# A minibinder against a Streptomyces tetratricopeptide repeat protein

The starting design is a 90-residue minibinder that rests three helices and neighbouring loops against the helices of its target, a Streptomyces tetratricopeptide repeat protein. All structures here, and all verdicts on whether a change helps, harms or preserves binding, come from computation rather than measurement.

Target sequence: MGPDHPDTLTSRNNLANALHDLGELRQSAEFHQQNLTDRERVLGPDHPHTLNSRNNLAATLSELGEYQQAADLHRQNLTGYERILGPDHPDTLSSRNNLANARARLAEVGRRRWGQLPRRR

Starting design: SSVRSELLRKLRQQSRETRRRVAEVLIEFQDASPEEKKRRIEKVKDPEVRKFALALDELYRDGVNANPDGGPFPYGGDVDEEYIRRLLNQ

Predicted complex (target, then binder):
């Protein structure tokens, strides 16, 4: 079965999700990235399955502490959801919440680095 | 949902080595058909590794692309939850 076959992309997504649950976060992110790359090429950046792969990668990256990358991916998804489904669609609202959460985590890390530096409070 | 939460709680009780062995099994058989993958996992000698590999394989059988809400980590609607619970109670 070829790497772009729908069953291959679904099987890889399922494996990546299982790996995430098993705590193999780096390997999970690698499989989600492969799916995202292939779906962007085959289906385009705004296809619902491409948006789903980007969301899965962003979630895994957040678990790895890569909050800037997660926020960038959620921003790309939000733009796609707004264009395809409109601003009030439940998936668009969910994507907006995901972006807000990633930005909050990124801001929290930034405050810890700047607000807790020695000799400055 | 609730069956996934139960699975995750039991996975957290397992050693890192056991979780890695489960991951290795799932990766090894990733290219097999669903039926052949299940048959190969059923032959795994370590009962804890076999149990969790079977449970995760079933949980994610009909994957994220069937989830209409598009959220992260969706699980399929045709998952045999009772089978998973039987596995977890072994």
């Amino acid at each position: 079965m070829g790497p772009d076959h729908p069953d291959t992309l679904t099987s890889r997504n399922n494996l990546a999700n299982a790996l995430h649950d098993l705590g193999e976060l780096r390997q999970s992110a690698e499989f989600h990235q492969q799916n995202l790359t292939d779906r962007e090429r085959v289906l385009g950046p705004d296809h619902p399955h491409t948006l789903n792969s980007r969301n899965n990668l962003a979630a895994t990256l957040s678990e790895l502490g890569e909050y800037q990358q997660a926020a960038d991916l959620h921003r790309q998804n939000l733009t796609g959801y707004e264009r395809i489904l409109g601003p009030d669609h439940p998936d668009t609202l969910s994507s907006r919440n995901n972006l807000a959460n990633a930005r909050a985590r990124l801001a929290e890390v930034g405050r810890r680095r700047w607000g807790q530096l020695p000799r400055r409070r | 949902s609730s069956v996934r939460s139960e699975l995750l709680r039991k996975l957290r009780q397992q050693s890192r080595e056991t979780r890695r062995r489960v991951a290795e099994v799932l990766i090894e058989f990733q290219d097999a058909s669903p039926e052949e993958k299940k048959r190969r996992i059923e032959k795994v000698k370590d009962p804890e590794v076999r149990k969790f590999a079977l449970a995760l394989d079933e949980l994610y059988r009909d994957g994220v692309n069937a989830n209409p809400d598009g959220g992260p980590f969706p699980y399929g609607g045709d998952v045999d939850e009772e089978y998973i619970r039987r596995l977890l109670n072994q």

The binder's Arg4 forms a salt bridge with target Asp21. Its Leu8, Leu11, Arg19, Val22, Ile27 and Leu56 cover a patch made of target Leu15, Ala18, Leu19, Asp21 and Leu22. Binder Tyr60 lies across target Asn14, Asn17, Ala18 and Asp21, while binder Phe73 meets target Asn17 and His20.

Each design is compared with the parent sequence, the best one so far. Below, target residues are always marked as such, and all others belong to the binder.

## The helices around target Asp21 and Leu22

What happens with histidine in place of Leu8, asparagine in place of Arg20, methionine in place of Leu56 and lysine in place of Arg61? The design scores far below the parent sequence. His8 adds a hydrogen bond to target Asp21, Met56 keeps the leucine's contacts, and Lys61's backbone bonds to target Asn14. These contacts do not explain the drop.

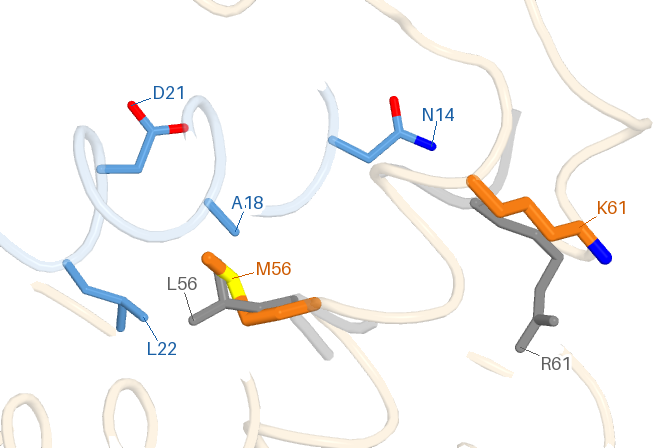
Methionine at 56 and lysine at 61 near target Asn14, Ala18, Asp21 and Leu22, with old side chains gray, new ones orange and target residues blue. These views use one predicted model apiece and draw its polar contacts as dashes; only those that persist from model to model count as bonds in the text.

How does alanine in place of Tyr60 fare, alongside asparagine at 20, methionine at 56 and proline in place of Asp69? It falls far below the parent. Alanine still touches target Asn14 but cannot reach target Asn17, Ala18 or Asp21, and the binder shifts. Losing the ring is a plausible cause.

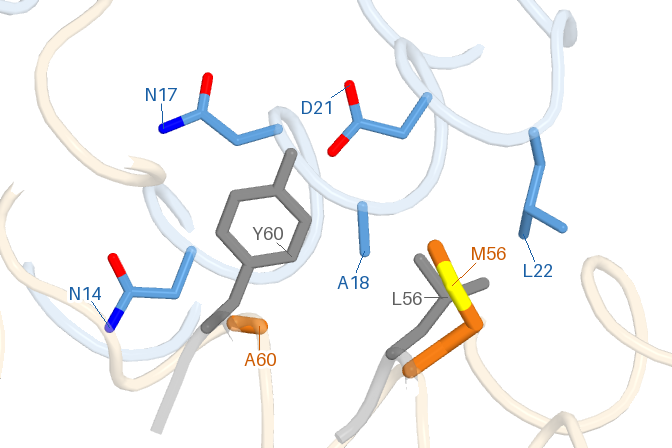
Alanine at 60 and methionine at 56 beside target Asn14, Asn17, Ala18, Asp21 and Leu22.

What about phenylalanine in place of Tyr60, with glutamate for Arg4, isoleucine for Val22 and proline for Arg61? This scores far below the parent, and no reliable binding arrangement emerges. Phenylalanine lacks tyrosine's hydroxyl, glutamate could repel target Asp21, and proline may distort the helix.

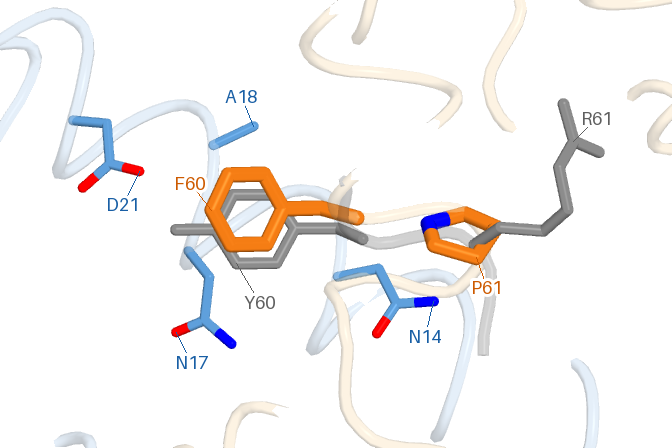
Phenylalanine at 60 and proline at 61, overlaid on the parent's pose near target Asn14, Asn17, Ala18 and Asp21.

And if phenylalanine at 60 comes with tyrosine in place of Leu11, leucine for Arg19 and valine for Pro72? The score is again far below the parent's, with the binder's placement uncertain. Several residues that met target Asp21 or Leu22 change together, so the missing hydroxyl is only one suspect.

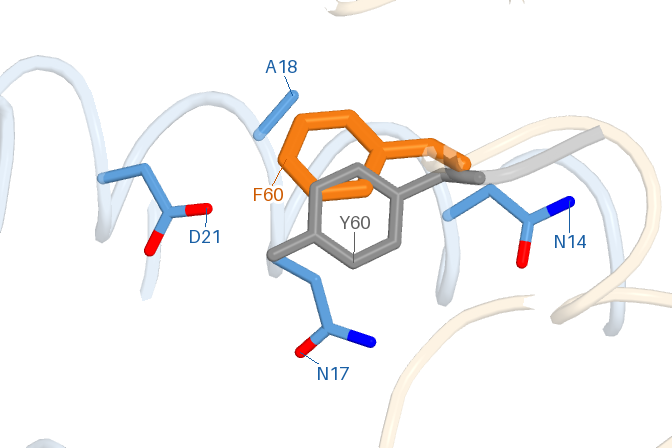
Phenylalanine at 60, superimposed on the parent's pose beside target Asn14, Asn17, Ala18 and Asp21.

What follows from leucine in place of Arg4 and histidine in place of Val22? The design lands far below the parent and cannot be placed with confidence. Leucine cannot form the salt bridge to target Asp21, and histidine brings a polar ring to where valine met the nonpolar target Leu22.

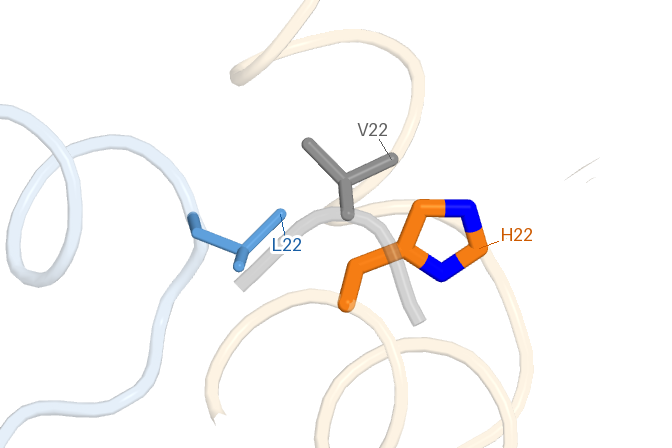
Histidine at 22 next to target Leu22.

How does the binder respond to methionine in place of Leu8, asparagine for Val22, glutamine for Arg61 and tyrosine for Phe73? It scores far below the parent, without a dependable model of the complex. Asparagine may be too polar for target Leu22, though any of these substitutions could contribute.

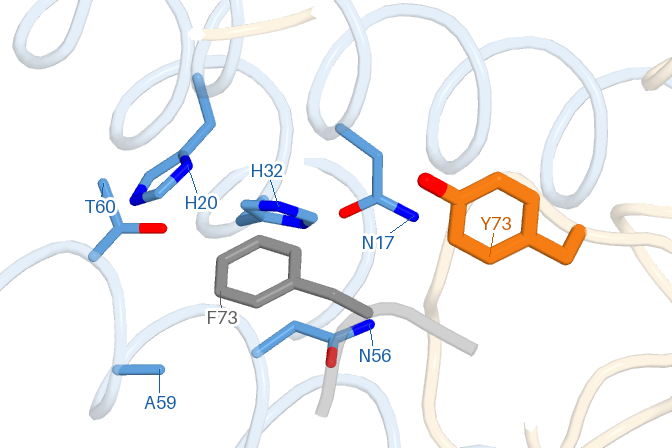
Tyrosine at 73, laid onto the parent's pose among target Asn17, His20, Asn56 and Ala59.

What of arginine in place of Leu8, isoleucine for Arg20, leucine for Val22 and phenylalanine for Leu56? The result is far below the parent, and the binding position is unresolved. Positions 22 and 56 both border target Leu22, so enlarging them together may crowd it.

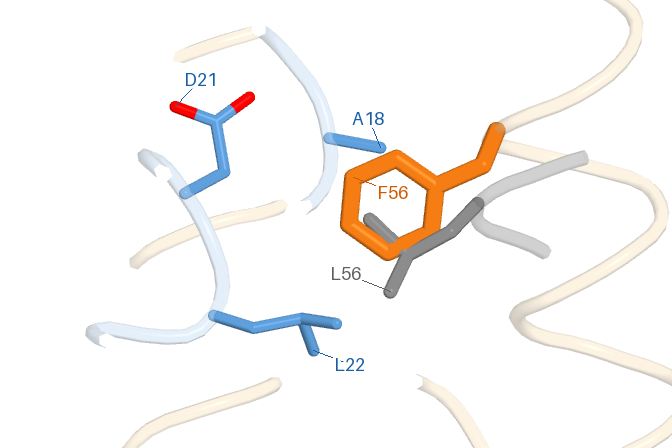
Phenylalanine at 56 beside target Ala18, Asp21 and Leu22.

What comes of phenylalanine in place of Val22 and leucine in place of Val64? The design scores below the parent. Phe22 still rests on target Leu22, but Leu64 makes no lasting contact where valine grazed target Asn14. Gln30 also loses its backbone hydrogen bond to target Ser11, so the extra bulk seems to buy little.

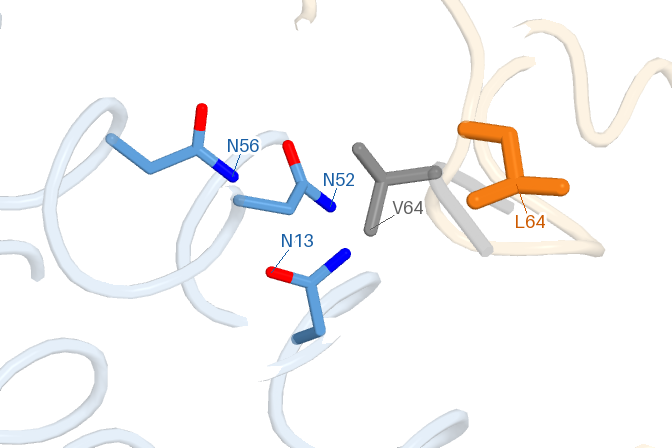
Leucine at 64 with target Asn13, Asn52 and Asn56.

Does isoleucine in place of Arg19, with valine in place of Ile27, change the score? It drops below the parent's. Ile19 touches target Leu22 without arginine's hydrogen bond to its backbone. Val27 still meets target Leu15 and Leu19, but the binder shifts and Gln30's bond to target Ser11 goes. The shorter side chains may seat this helix less well.

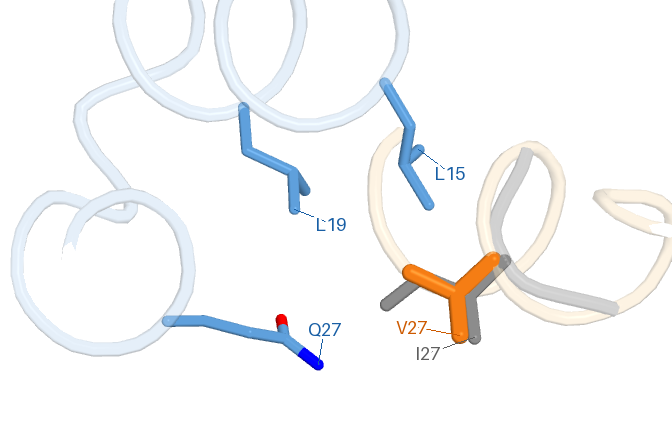
Valine at 27 near target Leu15, Leu19 and Gln27.

## The loop after helix 4 and the neighbouring helices

What happens with aspartate in place of Val64 and tyrosine in place of Gly71? The design scores above the parent and becomes the new parent sequence. Where valine only brushed the target, Asp64 hydrogen-bonds to target Thr10, rests against target Asn13 and forms a salt bridge with target Arg39. Tyr71 lies on target Ala59, and Phe73 gains target Asn56. A carboxylate suits this polar site, though the two substitutions cannot be credited separately.

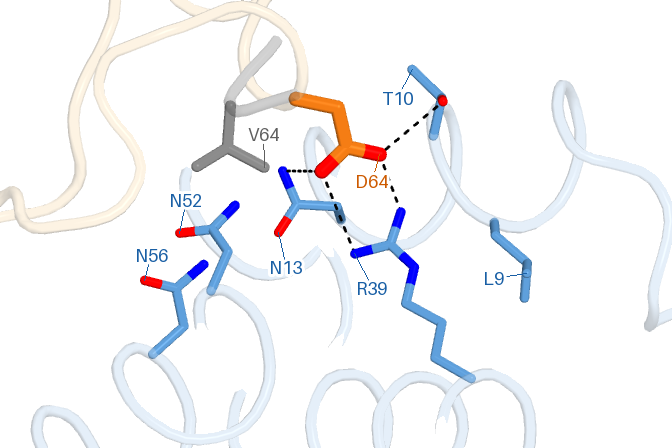
Aspartate at 64 among target Thr10, Asn13 and Arg39.

How do phenylalanine in place of Leu8 and glutamate in place of Arg61 fare? Together they score far below the new parent. Phe8 still touches target Asp21, and Glu61 keeps the backbone bond to target Asn14. The contacts leave the loss unexplained.

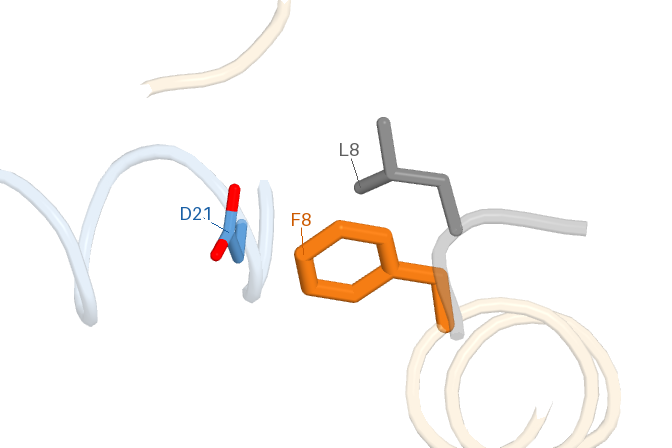
Phenylalanine at 8 beside target Asp21.

What if phenylalanine at 8 is paired with lysine in place of Pro68? This scores below the parent. Phe8 again meets target Asp21, while Lys68 loses proline's light touch on target Asn55. The milder decline hints that glutamate at 61 costs more than lysine at 68.

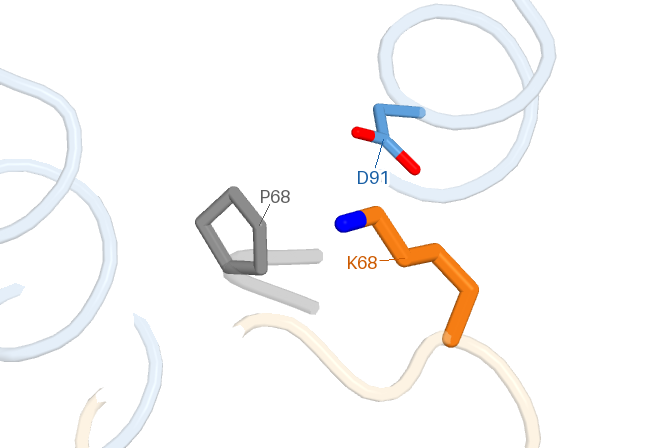
Lysine at 68 and target Asp91, with the parent binder overlaid on the new pose.

What about threonine in place of Tyr60, with methionine for Leu8, methionine for Ala23 and valine for Leu56? The design ends far below the parent. Both methionines gain hydrophobic contacts, but Val56 leaves the target and Thr60 cannot reach target Asp21. The binder shifts, taking Arg19 and Val22 off target Leu22. Added packing elsewhere apparently cannot make up for these losses.

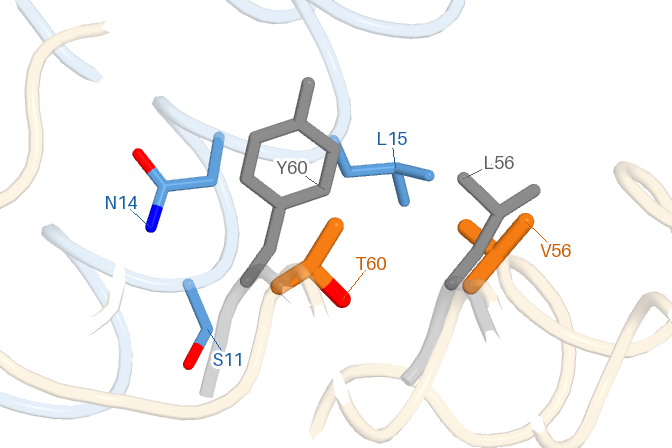
Threonine at 60 and valine at 56 near target Ser11, Asn14 and Leu15, with the parent binder laid onto the new pose.

Where do tryptophan in place of Val22, glutamine for Gly63, tyrosine for Asp64 and glutamine for Pro74 leave the design? They leave it far below the parent, with no trustworthy placement. Tyrosine cannot form the salt bridge to target Arg39. Gly63, whose backbone bonded to target Asn14, may also have little room for a side chain.

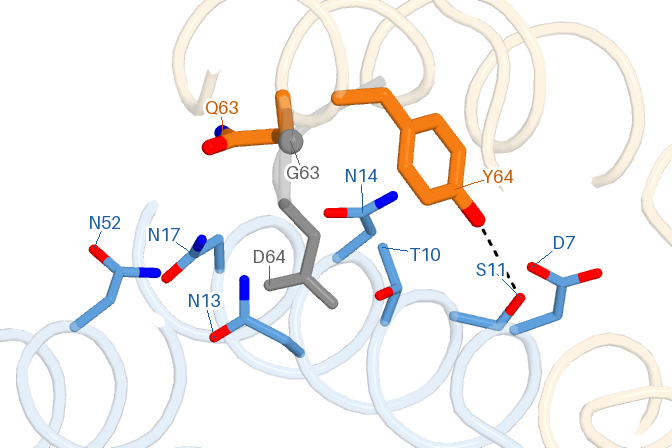
Tyrosine at 64 and glutamine at 63 near target Thr10, Ser11, Asn13 and Asn14.

What follows from aspartate in place of Phe73, with isoleucine for Leu8, phenylalanine for Leu26 and glutamine for Arg61? The score falls far below the parent's. Phe26 gains packing against target Leu15 and Ala18, but Gln61 loses the backbone bond to target Asn14. Asp73 abandons target Asn17, His20, Asn56 and Ala59, a broad surface that probably needs a ring to span it.

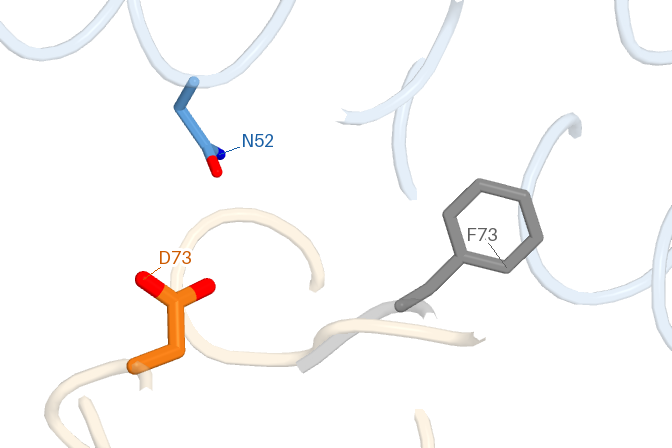
Aspartate at 73 and target Asn52, with the parent binder superimposed on the new pose.

How does serine in place of Asp69 fare, with lysine for Arg19, histidine for Gln30 and alanine for Pro74? The design scores above the parent and takes over that role. Asp69 sat near the like-charged target Asp91, whereas neutral Ser69 makes backbone hydrogen bonds with target Asn52, Asn55 and Tyr81. Nearby, Gly70 bonds to target Asn98, and Pro68 and Pro72 settle against the target. Relief of repulsion may let the loop approach, though His30 also restores the backbone bond to target Ser11. Lys19 keeps its packing on target Leu22 without arginine's hydrogen bond, and Ala74 just grazes target Asn17.

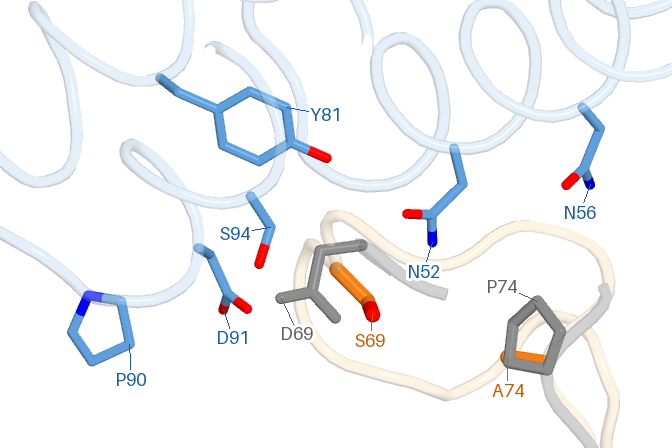
Serine at 69 and alanine at 74 with target Asn52, Asn56, Tyr81 and Asp91.

## The face over target Ala18

What comes of proline in place of Leu11 and isoleucine in place of Leu56? This scores below the parent. Pro11 loses target Asp21 and Leu22, and Ile56 retains only target Ala18. Arg12 takes over Arg4's salt bridge to target Asp21. Target Leu22 is left less covered, and proline may also disturb helix 1.

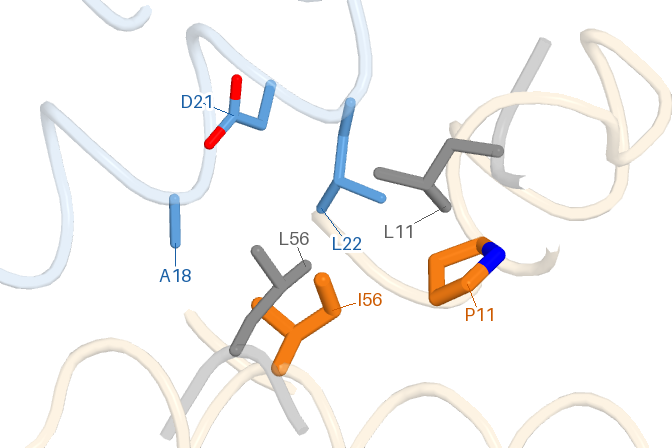
Isoleucine at 56 and proline at 11 near target Ala18, Asp21 and Leu22.

What about threonine in place of Tyr60 and isoleucine in place of Pro72? The design sits far below the parent. Thr60 keeps target Asn14 and Ala18 but loses target Asn17 and Asp21, and Ile72 comes off target Ala59. Tyr75 picks up the contacts lost at 60, evidently without rescuing the design.

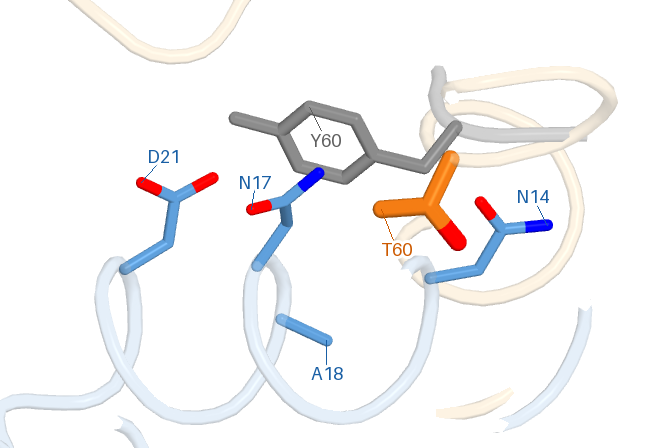
Threonine at 60 beside target Asn14, Asn17, Ala18 and Asp21.

What happens with asparagine in place of Tyr60 and serine in place of Ile27? The pair scores far below the parent. Asn60 keeps a hydrogen bond to target Asp21 but loses the backbone bond to target Asn14. Ser27 only skims target Leu15 and Leu19, and the binder shifts. The bond to target Asp21 seems insufficient when the nonpolar bulk is gone.

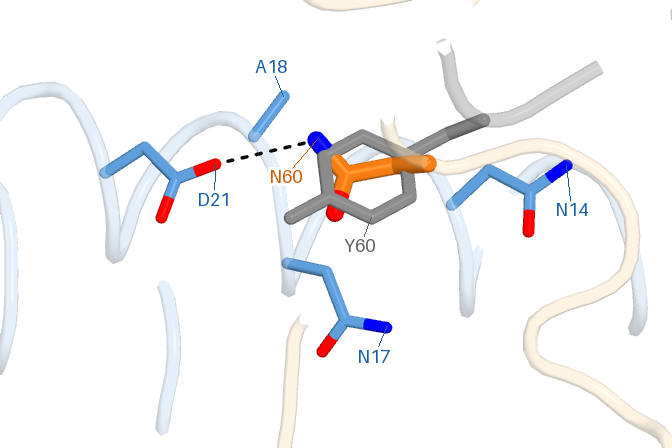
Asparagine at 60 beside target Asn14, Asn17, Ala18 and Asp21.

## The whole interface

The best design carries Lys19, His30, Asp64, Ser69, Tyr71 and Ala74. It scores far above the starting design, and its interface is predicted with confidence.

Final design: SSVRSELLRKLRQQSRETKRRVAEVLIEFHDASPEEKKRRIEKVKDPEVRKFALALDELYRDGDNANPSGYPFAYGGDVDEEYIRRLLNQ

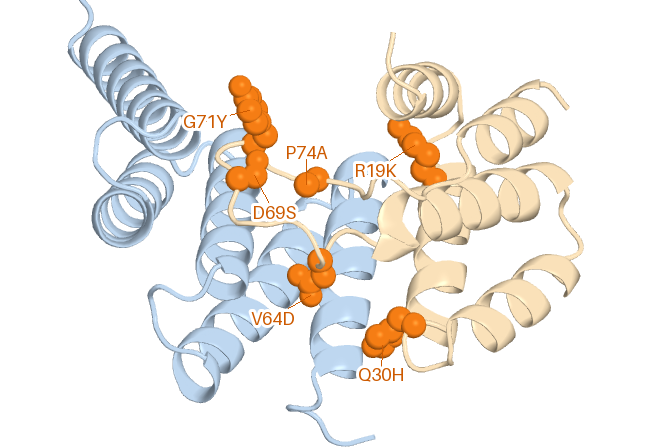
The final complex, with the target pale blue, the binder pale orange and side chains that differ from the start as orange spheres.

The predictions favor a binder that keeps its hydrophobic centre and builds polar contacts along the loop after helix 4. Every design changed several residues, so preferences at single positions are inferences.

At the centre, they favor leucines at 8, 11 and 56, compact Val22 and Ile27 over the patch from target Leu15 to Leu22, with positively charged Arg4 facing target Asp21. Tyr60 supplies both a broad ring and a hydrogen bond, and every design replacing it scores far below its parent. The same holds for the aromatic Phe73 and for Arg61, although contacts say little about why the latter would matter.

In the loop, they favor an acidic residue at 64 for target Thr10 and Arg39, and a small neutral one at 69, whose backbone can meet target Asn52, Asn55 and Tyr81. They disfavor negative charge near target Asp21 or Asp91, proline within the contacting helices, bulky or polar residues at 22, and smaller side chains at 27, 56, 60 or 73.